# Study guide: an antibody Fv against the cell division protein ZapA

The target is ZapA from Carnobacteriaceae, a bacterial cell division protein; the chain shown may be one domain of it. The binder is an antibody Fv, a heavy and a light variable domain.

Target sequence: MSKGKIRYKTTIAGRPYTIIGARPEEHMRSVSKMVNEQMQQIESLSKGLDPERRAVLVAVNAVSDQIEMQIQLDAMQKKVAELEKKLQKDQESKINEEQIPE

Starting binder, heavy then light chain: VH: EVQLLQSGAELVRPGALVKLSCKASGFPLIFPYIHWVKQRPEQGLEWFGWIVIALGIGIYDPKFQGKASITADTSSNTAYLQLSSLTSEDTAVYYCAGSLGSYGNLRYWGQGTSVTVSS VL: DVLMTQTPLSLPVSLGDQASISCRSSQSLENVIGLNYLEWYLQKPGQSPKLLIYKASIRASGVPDRFSGSGSGTDFTLKISRVEAEDLGVYYCFQALKLPYTFGGGTKLEIK

Co-folded model of the target and the binder:
């Protein structure tokens, strides 16, 4: 086993798991809560799915949400870059002489 | 460009069965979610499920169990809504809507399919 | 099911006015990391709904900045700073945290 990893013990959909990774315990607690929330909600609304298919659906949801968040992040980064250019341009057009700040 | 193209209007009798289609194209991801939304005449919107076309797996509101079936055909990238045992309460416009994730964000909408159940 | 209550049901305005629409949910729409899964849609006459705001306050692509959303937990507000004719129609709030997802009853924005 690699060193520097932690063992996080949790229950997901009523079954015990030990998750091994480099993430802090608080991060793993949040992940477990979110996975459990989605498993519970889908269970009541997917009565024709066996547990394996429900878990696949949760995984698809998580990856799809990650990709959507990355798209949003890229859009926000572009917006910030445009605003920074506009601010620099406005400052340059309004300053004729330099003064030593006090 | 993302498009959702829905099938044409339906005029059907009570007790009949109808199958509506929603063809998806141009999505930037391989796992688009197709949601179904009902709007009765002069009434609000009611969400009742989604499906991931690529997997043929979805969920729906249990209030529609036995009334509605949501399915998909991966090869044609088409989602289907089948309504059975039709009554006047099923008269509505049925929209399909697309999202890239599971938590709403319904960015893309079909034009709607009008279903009229007349006795 | 999460009940979504919108007020007012009808909101008559003059062009250029500010408009404010309220949405209340019967349960918190805040997830475990503090994100609020509340959305706003506009349905113009004869058209499909259109996404305006998601995550309570983030404008969807192409939505003018005169639209703004705010609120958290169970209380949310959509504001339109200067109403234009193209803004007329029915506004719906929508919760996308707890299945089944649910819409509010709608608020019709119309000219006085």
């Amino acid at each position: 086993m690699s060193k520097g990893k932690i063992r996080y013990k949790t229950t997901i959909a009523g079954r015990p798991y030990t998750i091994i990774g480099a993430r802090p315990e608080e991060h793993m607690r949040s992940v477990s809560k979110m996975v459990n929330e989605q498993m519970q909600q889908i269970e009541s609304l997917s009565k024709g799915l066996d547990p394996e298919r429900r878990a696949v659906l949760v995984a698809v949801n998580a990856v799809s949400d990650q990709i959507e968040m990355q798209i949003q992040l890229d859009a926000m980064q572009k917006k910030v870059a445009e605003l920074e250019k506009k601010l620099q341009k406005d400052q340059e057009s309004k300053i004729n002489e330099e003064q030593i700040p006090e | 460009e993302v498009q959702l193209l829905q099938s044409g209007a339906e005029l059907v009798r009570p007790g009949a069965l109808v199958k509506l289609s929603c063809k998806a194209s141009g999505f930037p991801l391989i796992f688009p979610y197709i949601h179904w939304v009902k709007q009765r005449p002069e009434q609000g919107l009611e969400w009742f499920g989604w499906i991931v076309i690529a997997l043929g797996i979805g969920i729906y509101d249990p209030k529609f169990q036995g009334k509605a079936s949501i399915t998909a055909d991966t090869s044609s990238n088409t989602a289907y809504l089948q309504l059975s045992s039709l009554t006047s309460e099923d008269t509505a416009v049925y929209y399909c809507a697309g999202s890239l994730g599971s938590y709403g964000n319904l960015r893309y909408w079909g034009q709607g399919t009008s279903v009229t159940v007349s006795s | 099911d999460v009940l979504m209550t919108q007020t007012p049901l009808s909101l008559p305005v003059s062009l250029g006015d500010q408009a404010s629409i309220s949405c209340r949910s019967s349960q918190s729409l805040e997830n475990v990391i503090g994100l609020n899964y509340l959305e706003w849609y506009l349905q113009k006459p004869g058209q499909s709904p259109k996404l305006l705001i998601y995550k309570a306050s983030i404008r969807a692509s192409g939505v003018p900045d005169r639209f703004s959303g705010s609120g958290s937990g169970t209380d949310f507000t959509l504001k339109i700073s200067r109403v234009e004719a193209e803004d007329l129609g029915v506004y719906y709030c929508f919760q996308a945290l707890k299945l089944p997802y649910t819409f509010g009853g709608g608020t019709k924005l119309e000219i006085k």

Structures and outcomes alike are computed, and no experiment has tested them.

The prefixes H: and L: mark the binder's heavy and light chains; target residues have no prefix. Numbering simply runs along each chain, not by an antibody scheme.

The site is mostly helical. Greasy residues such as Ile42, Leu45, Leu57, Val60 and Ile67 lie among polar or charged ones such as Gln38, Gln41, Asn61, Asp65 and Glu68. Ser46, Lys47 and Leu49 add a loop edge. The template is the best design so far, and every mutant is compared with it. The first template is the starting binder.

## Tyrosine in place of H:Ser102

Q: Classify the mutant with tyrosine in place of H:Ser102, in CDR-H3, as affinity-enhancing, affinity-reducing or neutral toward the target.

A: Neutral, by prediction; the template stays. H:Ser102 touches Asn61 and hydrogen-bonds to Asp65 through both backbone and side chain. H:Tyr102 gives up those bonds but lies against Gln38, Ile42 and Asn61. Elsewhere, H:Arg107 gains a salt bridge with Glu68. The wider contact of a larger side chain may offset the lost bonds.

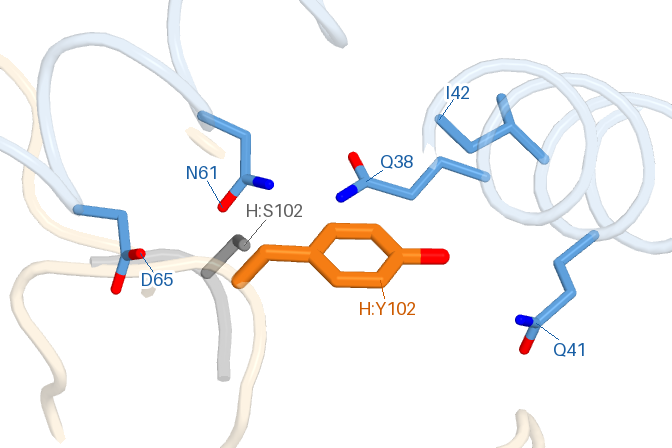
Tyrosine (orange) in place of H:Ser102 (gray), with target residues Gln38, Ile42, Asn61 and Asp65 among those in blue. In every panel, a dashed line is a polar contact in that particular model; a bond that most other predictions lack is treated as absent in the text.

## Glycine in place of H:Leu55

Q: With glycine in place of H:Leu55, in CDR-H2, is binding to the target tightened or loosened?

A: Loosened, and by a large margin, in the model's estimate; the template is kept. H:Leu55 rests on Val60. The mutant has no reliably predicted placement on the target, so its new contacts can't be read. Glycine has no side chain to offer Val60, and that missing greasy surface is a likely reason.

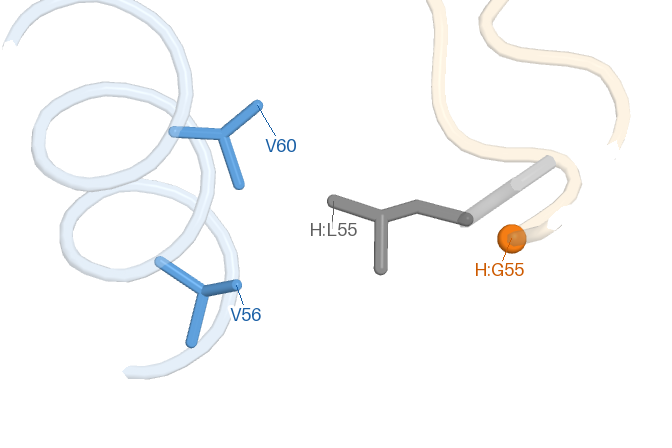
Glycine in place of H:Leu55, with target residues Val56 and Val60.

## Asparagine in place of H:Tyr33

Q: Is asparagine in place of H:Tyr33, in CDR-H1, likely to strengthen binding?

A: No, it probably weakens it, and the template is unchanged. H:Tyr33 hydrogen-bonds to Asn61 and also lies against Asn61 and Ser64. The model can't settle on a pose for the mutant. Asparagine is polar too, but smaller and not aromatic, so the lost bulk may matter.

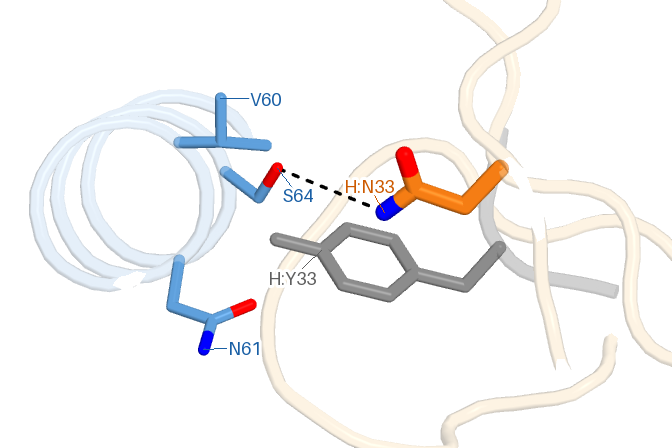
Asparagine in place of H:Tyr33, with target residues Val60, Asn61 and Ser64.

## Glutamate in place of H:Asn105, leucine in place of L:Arg59, threonine in place of L:Leu99

Q: Three swaps come together: glutamate for H:Asn105 in CDR-H3, leucine for L:Arg59 in CDR-L2 and threonine for L:Leu99 in CDR-L3. Do they weaken or strengthen binding to the target?

A: They weaken it greatly, according to the prediction, and the mutant is dropped. In the template, H:Asn105 hydrogen-bonds to Glu68, L:Arg59 has no lasting target contact, and L:Leu99 covers Gln41 and Leu45 while its backbone bonds to Gln41. No trustworthy pose emerges for the mutant. Glutamate would put a negative charge near Glu68, a plausible cost, but this trial can't divide the blame among the three.

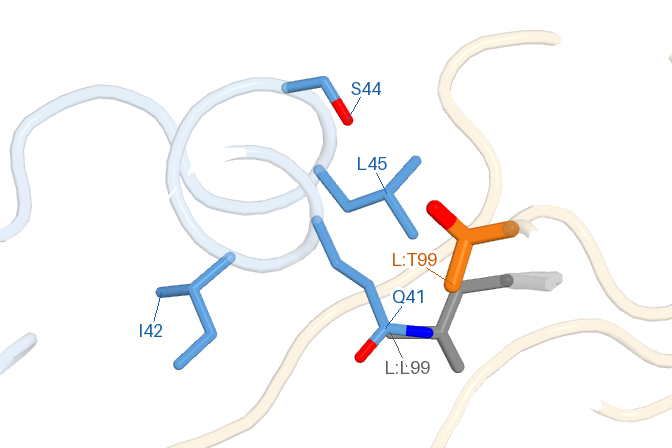
Threonine in place of L:Leu99, with target residues Gln41, Ile42, Ser44 and Leu45.

## Phenylalanine in place of H:Leu29

Q: Classify the mutant with phenylalanine in place of H:Leu29, in CDR-H1, as affinity-enhancing, affinity-reducing or neutral.

A: Affinity-enhancing, as predicted, so this mutant becomes the new template. H:Leu29 touches Ile67 alone, while H:Phe29 reaches both Ile67 and Ile71. A larger greasy side chain probably suits this greasy patch.

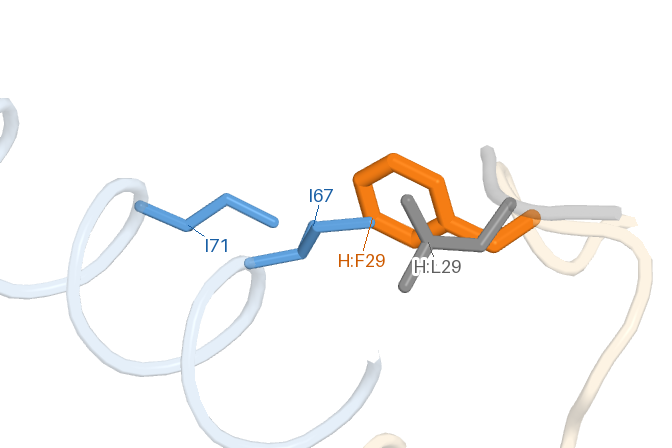
Phenylalanine in place of H:Leu29, with target residues Ile67 and Ile71.

## Glutamine in place of H:Tyr33, leucine in place of H:Ile59, glutamine in place of H:Ser102

Q: Glutamine replaces H:Tyr33 in CDR-H1, leucine replaces H:Ile59 in CDR-H2, and glutamine replaces H:Ser102 in CDR-H3. Is binding tightened or loosened?

A: Loosened, the model suggests; the template with H:Phe29 stays. H:Gln33 keeps a hydrogen bond to Asn61 but loses the tyrosine's packing on Asn61 and Ser64. H:Leu59 widens its contact from Leu45 to Ile42, Leu45 and Ser46. H:Gln102 still touches Asn61 but drops both bonds to Asp65. H:Leu55 also loses Val60. The lost contacts may outweigh the gains, though no single swap can be blamed.

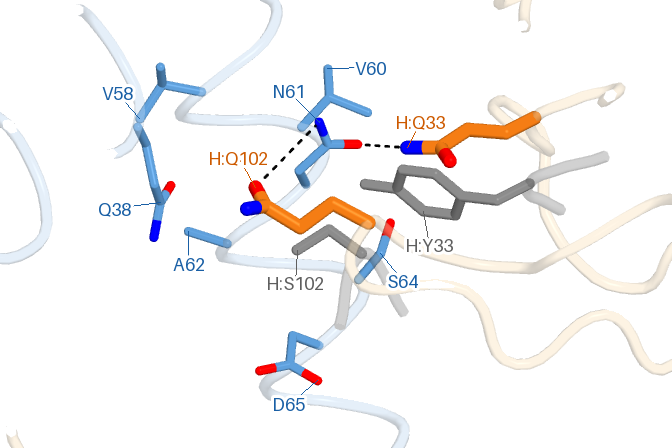
Glutamine in place of H:Tyr33 and of H:Ser102, with target residues including Gln38, Asn61, Ser64 and Asp65.

## Threonine in place of L:Leu99, alone

Q: Is threonine in place of L:Leu99, in CDR-L3 and with no other swap, likely to strengthen binding?

A: No, it probably weakens it severely, so the template remains. L:Leu99 covers Gln41 and Leu45, and its backbone bonds to Gln41. The mutant has no dependable pose. Threonine is smaller and more polar, so poorer greasy contact is a fair inference. This swap alone is predicted to be enough for a large loss, though the earlier trio's other two swaps remain unjudged.

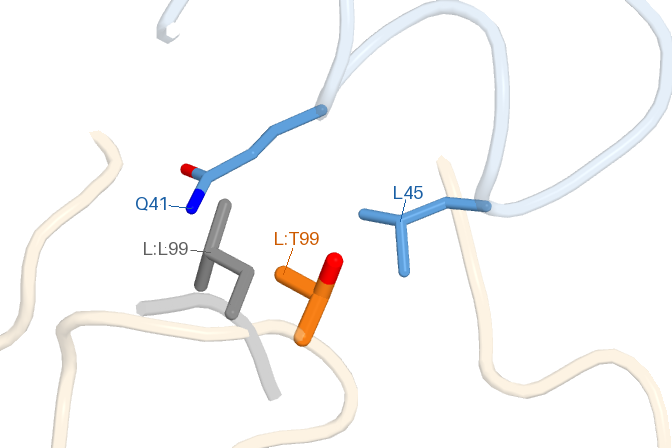
Threonine in place of L:Leu99, with target residues Gln41 and Leu45.

## Phenylalanine in place of H:Tyr103

Q: Does phenylalanine in place of H:Tyr103, in CDR-H3, weaken or strengthen binding to the target?

A: It weakens it, on the computed ranking, and the template holds. H:Tyr103 hydrogen-bonds to Gln38 and lies against Asp65. H:Phe103 keeps the Asp65 contact but not the bond. Phenylalanine lacks tyrosine's hydroxyl, so losing that polar group beside polar neighbors probably costs something.

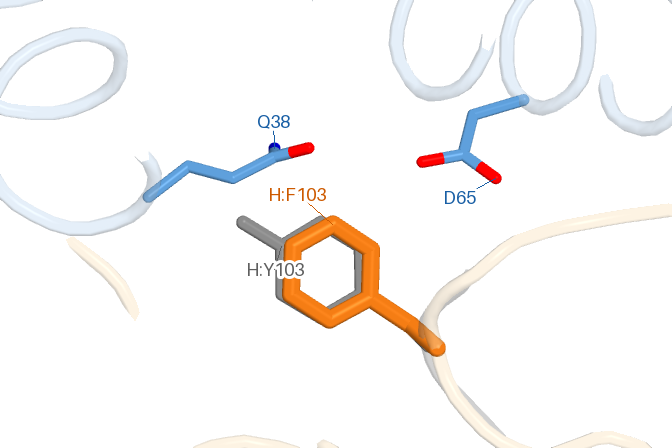
Phenylalanine in place of H:Tyr103, with target residues Gln38 and Asp65.

## Tyrosine in place of H:Gly101

Q: Classify the mutant with tyrosine in place of H:Gly101, in CDR-H3, as affinity-enhancing, affinity-reducing or neutral.

A: Strongly affinity-reducing, by prediction; the template carries on. H:Gly101 only brushes Ser64, Asp65 and Glu68, and the mutant can't be placed with any confidence. There may be too little room here for a bulky side chain.

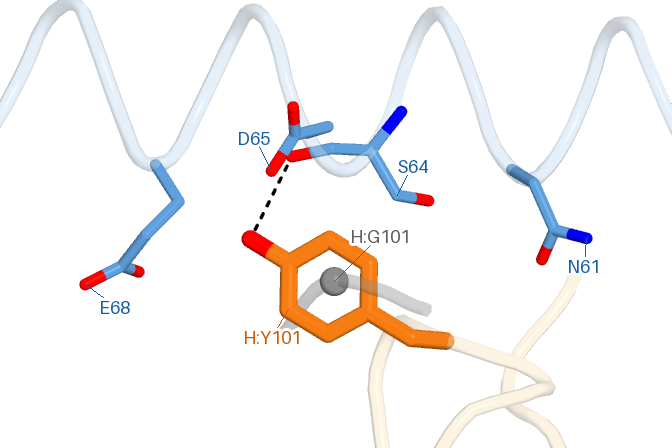
Tyrosine in place of H:Gly101, with target residues Asn61, Ser64, Asp65 and Glu68.

## Arginine in place of H:Tyr103

Q: With arginine in place of H:Tyr103, in CDR-H3, is binding tightened or loosened?

A: Tightened, by the model's reckoning, and the mutant becomes the template. The contacts explain this only in part. H:Arg103 grazes Gln38, Gln41 and Asp65, without the tyrosine's bond to Gln38. H:Trp50 gains contact with Asn61, while H:Asn105 loses its bond to Glu68. A positive charge near the negative Asp65 may help.

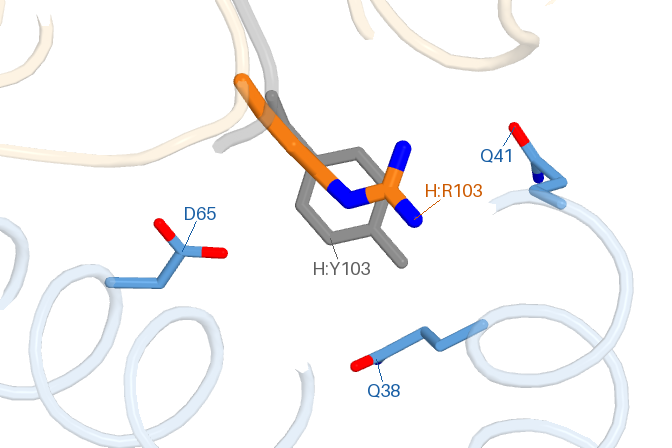
Arginine in place of H:Tyr103, with target residues Gln38, Gln41 and Asp65.

## Threonine in place of L:Leu99, on the H:Arg103 template

Q: The template now carries H:Phe29 and H:Arg103. Is threonine in place of L:Leu99, in CDR-L3, likely to strengthen binding here?

A: No, a large weakening is expected, and the template stays. L:Leu99 makes the same contacts with Gln41 and Leu45 as before, and again the mutant's pose is too uncertain to read. The smaller, more polar side chain seems no better suited on this background.

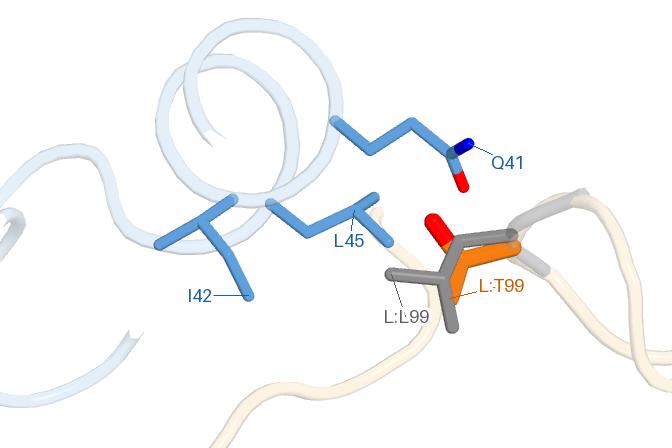
Threonine in place of L:Leu99, laid onto the earlier design's pose, with target residues Gln41, Ile42 and Leu45.

## Isoleucine in place of L:Val32

Q: Does isoleucine in place of L:Val32, in CDR-L1, weaken or strengthen binding to the target?

A: Neither; predicted binding holds steady, and the template is retained. L:Val32 touches Lys33 and Met34, and L:Ile32 touches Ser30 and Met34. The two side chains are similarly greasy, which may be why little changes.

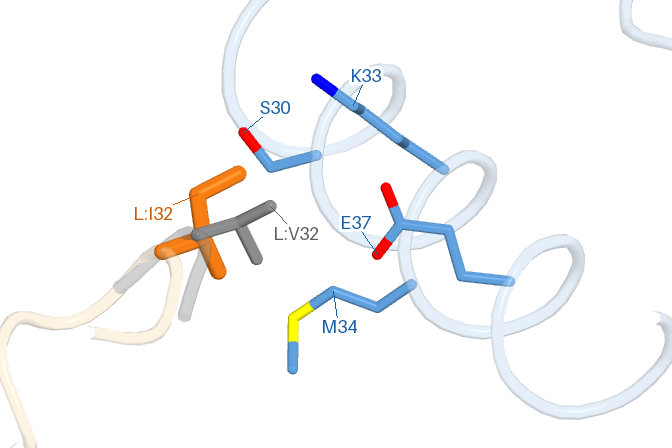
Isoleucine in place of L:Val32, with target residues Ser30, Lys33, Met34 and Glu37.

## Arginine in place of H:Gly101

Q: Classify the mutant with arginine in place of H:Gly101, in CDR-H3, as affinity-enhancing, affinity-reducing or neutral.

A: Affinity-reducing by a wide margin, the model predicts; the template survives. The glycine merely skims Ser64, Asp65 and Glu68. Arginine's charge could in principle suit those acids, yet no believable pose results. Like tyrosine, it may simply be too big.

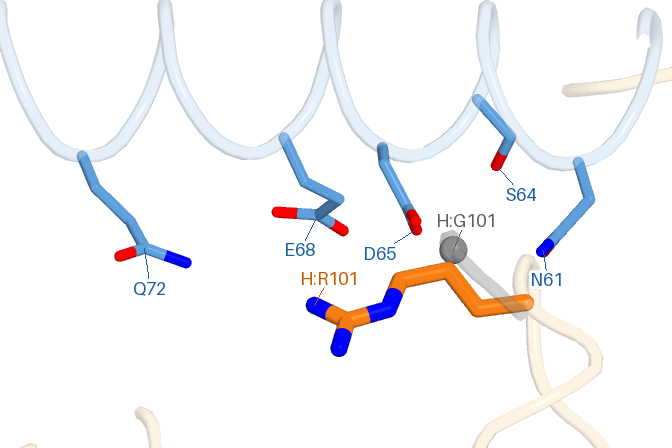
Arginine in place of H:Gly101, with target residues Ser64, Asp65, Glu68 and Gln72 among those drawn.

## Leucine in place of H:Trp50

Q: With leucine in place of H:Trp50, in CDR-H2, is binding tightened or loosened?

A: Much loosened, on the prediction, so the template is kept. H:Trp50 lies against Ile42, Leu57 and Asn61, and the mutant's own contacts can't be resolved. Leucine is greasy too, so lost greasiness alone is a poor explanation, and the contacts offer no clear one.

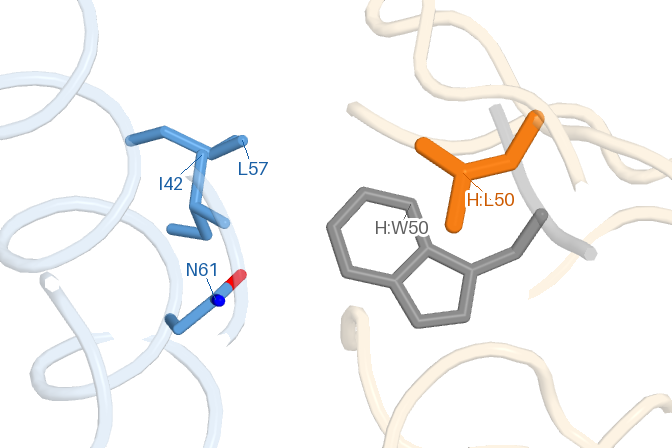
Leucine in place of H:Trp50, with target residues Ile42, Leu57 and Asn61.

## Lysine in place of L:Leu35

Q: Is lysine in place of L:Leu35, in CDR-L1, likely to strengthen binding?

A: No, it is probably neutral, and the template doesn't change. L:Leu35 has only a glancing contact with Met69, and L:Lys35 has no lasting one. With so little contact to lose, a small effect is unsurprising.

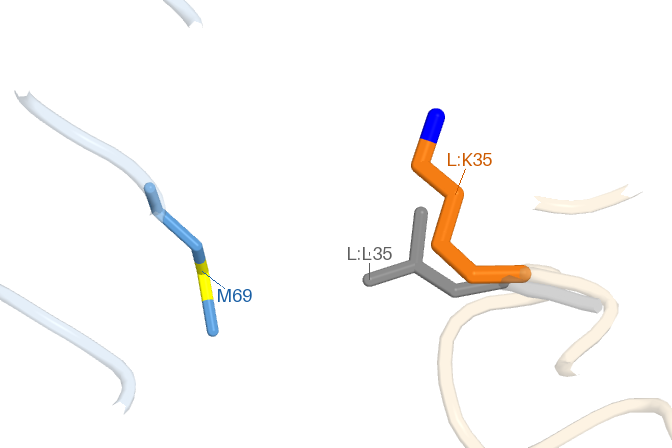
Lysine in place of L:Leu35, with target residue Met69.

## Lysine in place of H:Leu100

Q: Does lysine in place of H:Leu100, in CDR-H3, weaken or strengthen binding to the target?

A: It weakens it badly, as modelled, and the template stands. H:Leu100 lies against Glu68, while the mutant has no pose worth trusting. Lysine's charge is opposite to Glu68's, yet that doesn't rescue it. Replacing a greasy side chain with a charged one may be the problem.

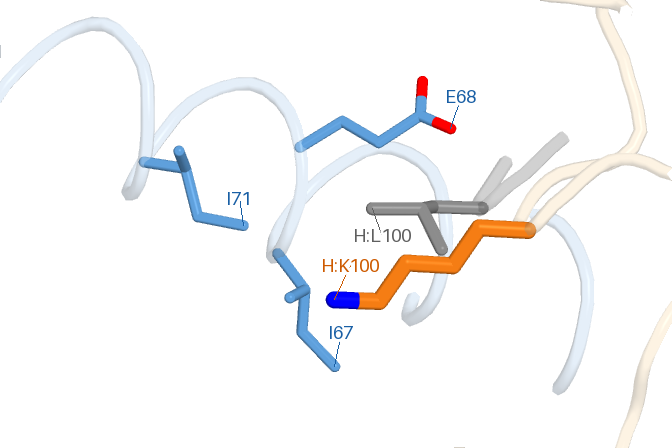
Lysine in place of H:Leu100, with target residues Ile67, Glu68 and Ile71.

## Asparagine in place of H:Trp50, isoleucine in place of L:Val32, glutamine in place of L:Pro100

Q: Classify the mutant that combines asparagine for H:Trp50 in CDR-H2, isoleucine for L:Val32 in CDR-L1 and glutamine for L:Pro100 in CDR-L3: affinity-enhancing, affinity-reducing or neutral?

A: Affinity-enhancing, by prediction, and it becomes the template. H:Asn50 has no lasting target contact, giving up the tryptophan's hold on Ile42, Leu57 and Asn61. L:Ile32 touches Ser30 and Met34, and L:Gln100 now lies against Leu45, which the proline only grazed. Elsewhere, H:Leu55 gains Val56, the side chain of H:Gln65 bonds to the backbone of Ser44, and L:Leu99 trades Leu45 for Ile42. These gains may make up for the tryptophan. Isoleucine alone was neutral, so the benefit probably needs one or both of the other swaps; which one is unknown.

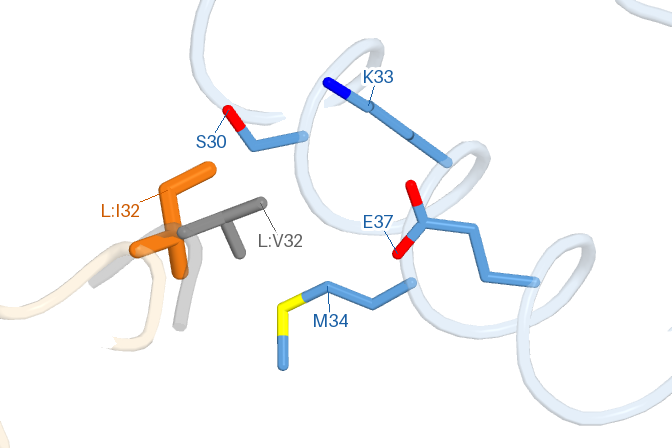
Isoleucine in place of L:Val32, with target residues Ser30, Lys33, Met34 and Glu37.

## Leucine in place of H:Asn105

Q: With leucine in place of H:Asn105, in CDR-H3, is binding tightened or loosened?

A: Seemingly neither, so the template is unchanged. H:Asn105 only skims Glu68 and Gln72, while H:Leu105 settles against Glu68. The asparagine has no hydrogen bond to lose in this template, which may be why the swap matters little.

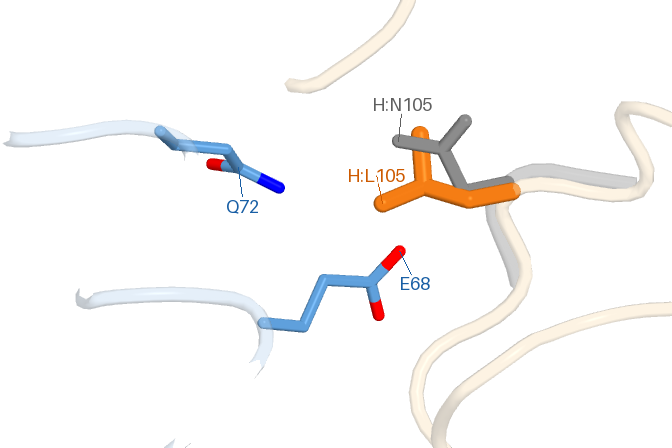
Leucine in place of H:Asn105, with target residues Glu68 and Gln72.

## The final design

The best design is the last template, carrying H:Phe29, H:Asn50, H:Arg103, L:Ile32 and L:Gln100. It is predicted to bind far better than the starting binder, with moderate confidence in its interface. H:Arg103 is now modelled in a salt bridge with Asp65.

Final binder, heavy then light chain: VH: EVQLLQSGAELVRPGALVKLSCKASGFPFIFPYIHWVKQRPEQGLEWFGNIVIALGIGIYDPKFQGKASITADTSSNTAYLQLSSLTSEDTAVYYCAGSLGSRGNLRYWGQGTSVTVSS VL: DVLMTQTPLSLPVSLGDQASISCRSSQSLENIIGLNYLEWYLQKPGQSPKLLIYKASIRASGVPDRFSGSGSGTDFTLKISRVEAEDLGVYYCFQALKLQYTFGGGTKLEIK

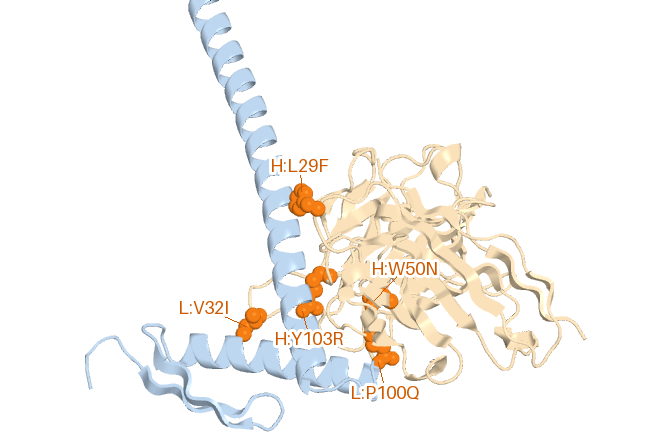
The whole final complex, with the target pale blue, the binder pale orange and the side chains that differ from the start as orange spheres.

## What this target wants from a binder

The predictions favor greasy side chains over the target's greasy patches. Phenylalanine at H:29 suits Ile67 and Ile71, and leucine at H:55 suits Val60. Leucine at L:99 sits by Gln41 and its greasy neighbors, and threonine there is predicted to fail on both templates tried. H:100 also appears to need a greasy residue rather than lysine.

Around Asn61 and Asp65, polar groups matter more. Tyrosine at H:33 both bonds to and covers Asn61; asparagine is predicted to be worse, and glutamine appeared only in a weaker combination. At H:103, arginine ranks above tyrosine, and tyrosine above phenylalanine, which fits a wish for polarity or positive charge near Asp65. H:Ser102 bonds to Asp65, yet tyrosine does about as well.

H:101 is best left as glycine, since both large side chains tried there are predicted to be very costly. H:50 is unsettled: leucine fares very badly, while asparagine appears only within a successful trio. Glutamine at L:100 shares that doubt. Valine and isoleucine seem interchangeable at L:32, and L:35 and H:105 tolerate the single swaps tried, so changes there promise little.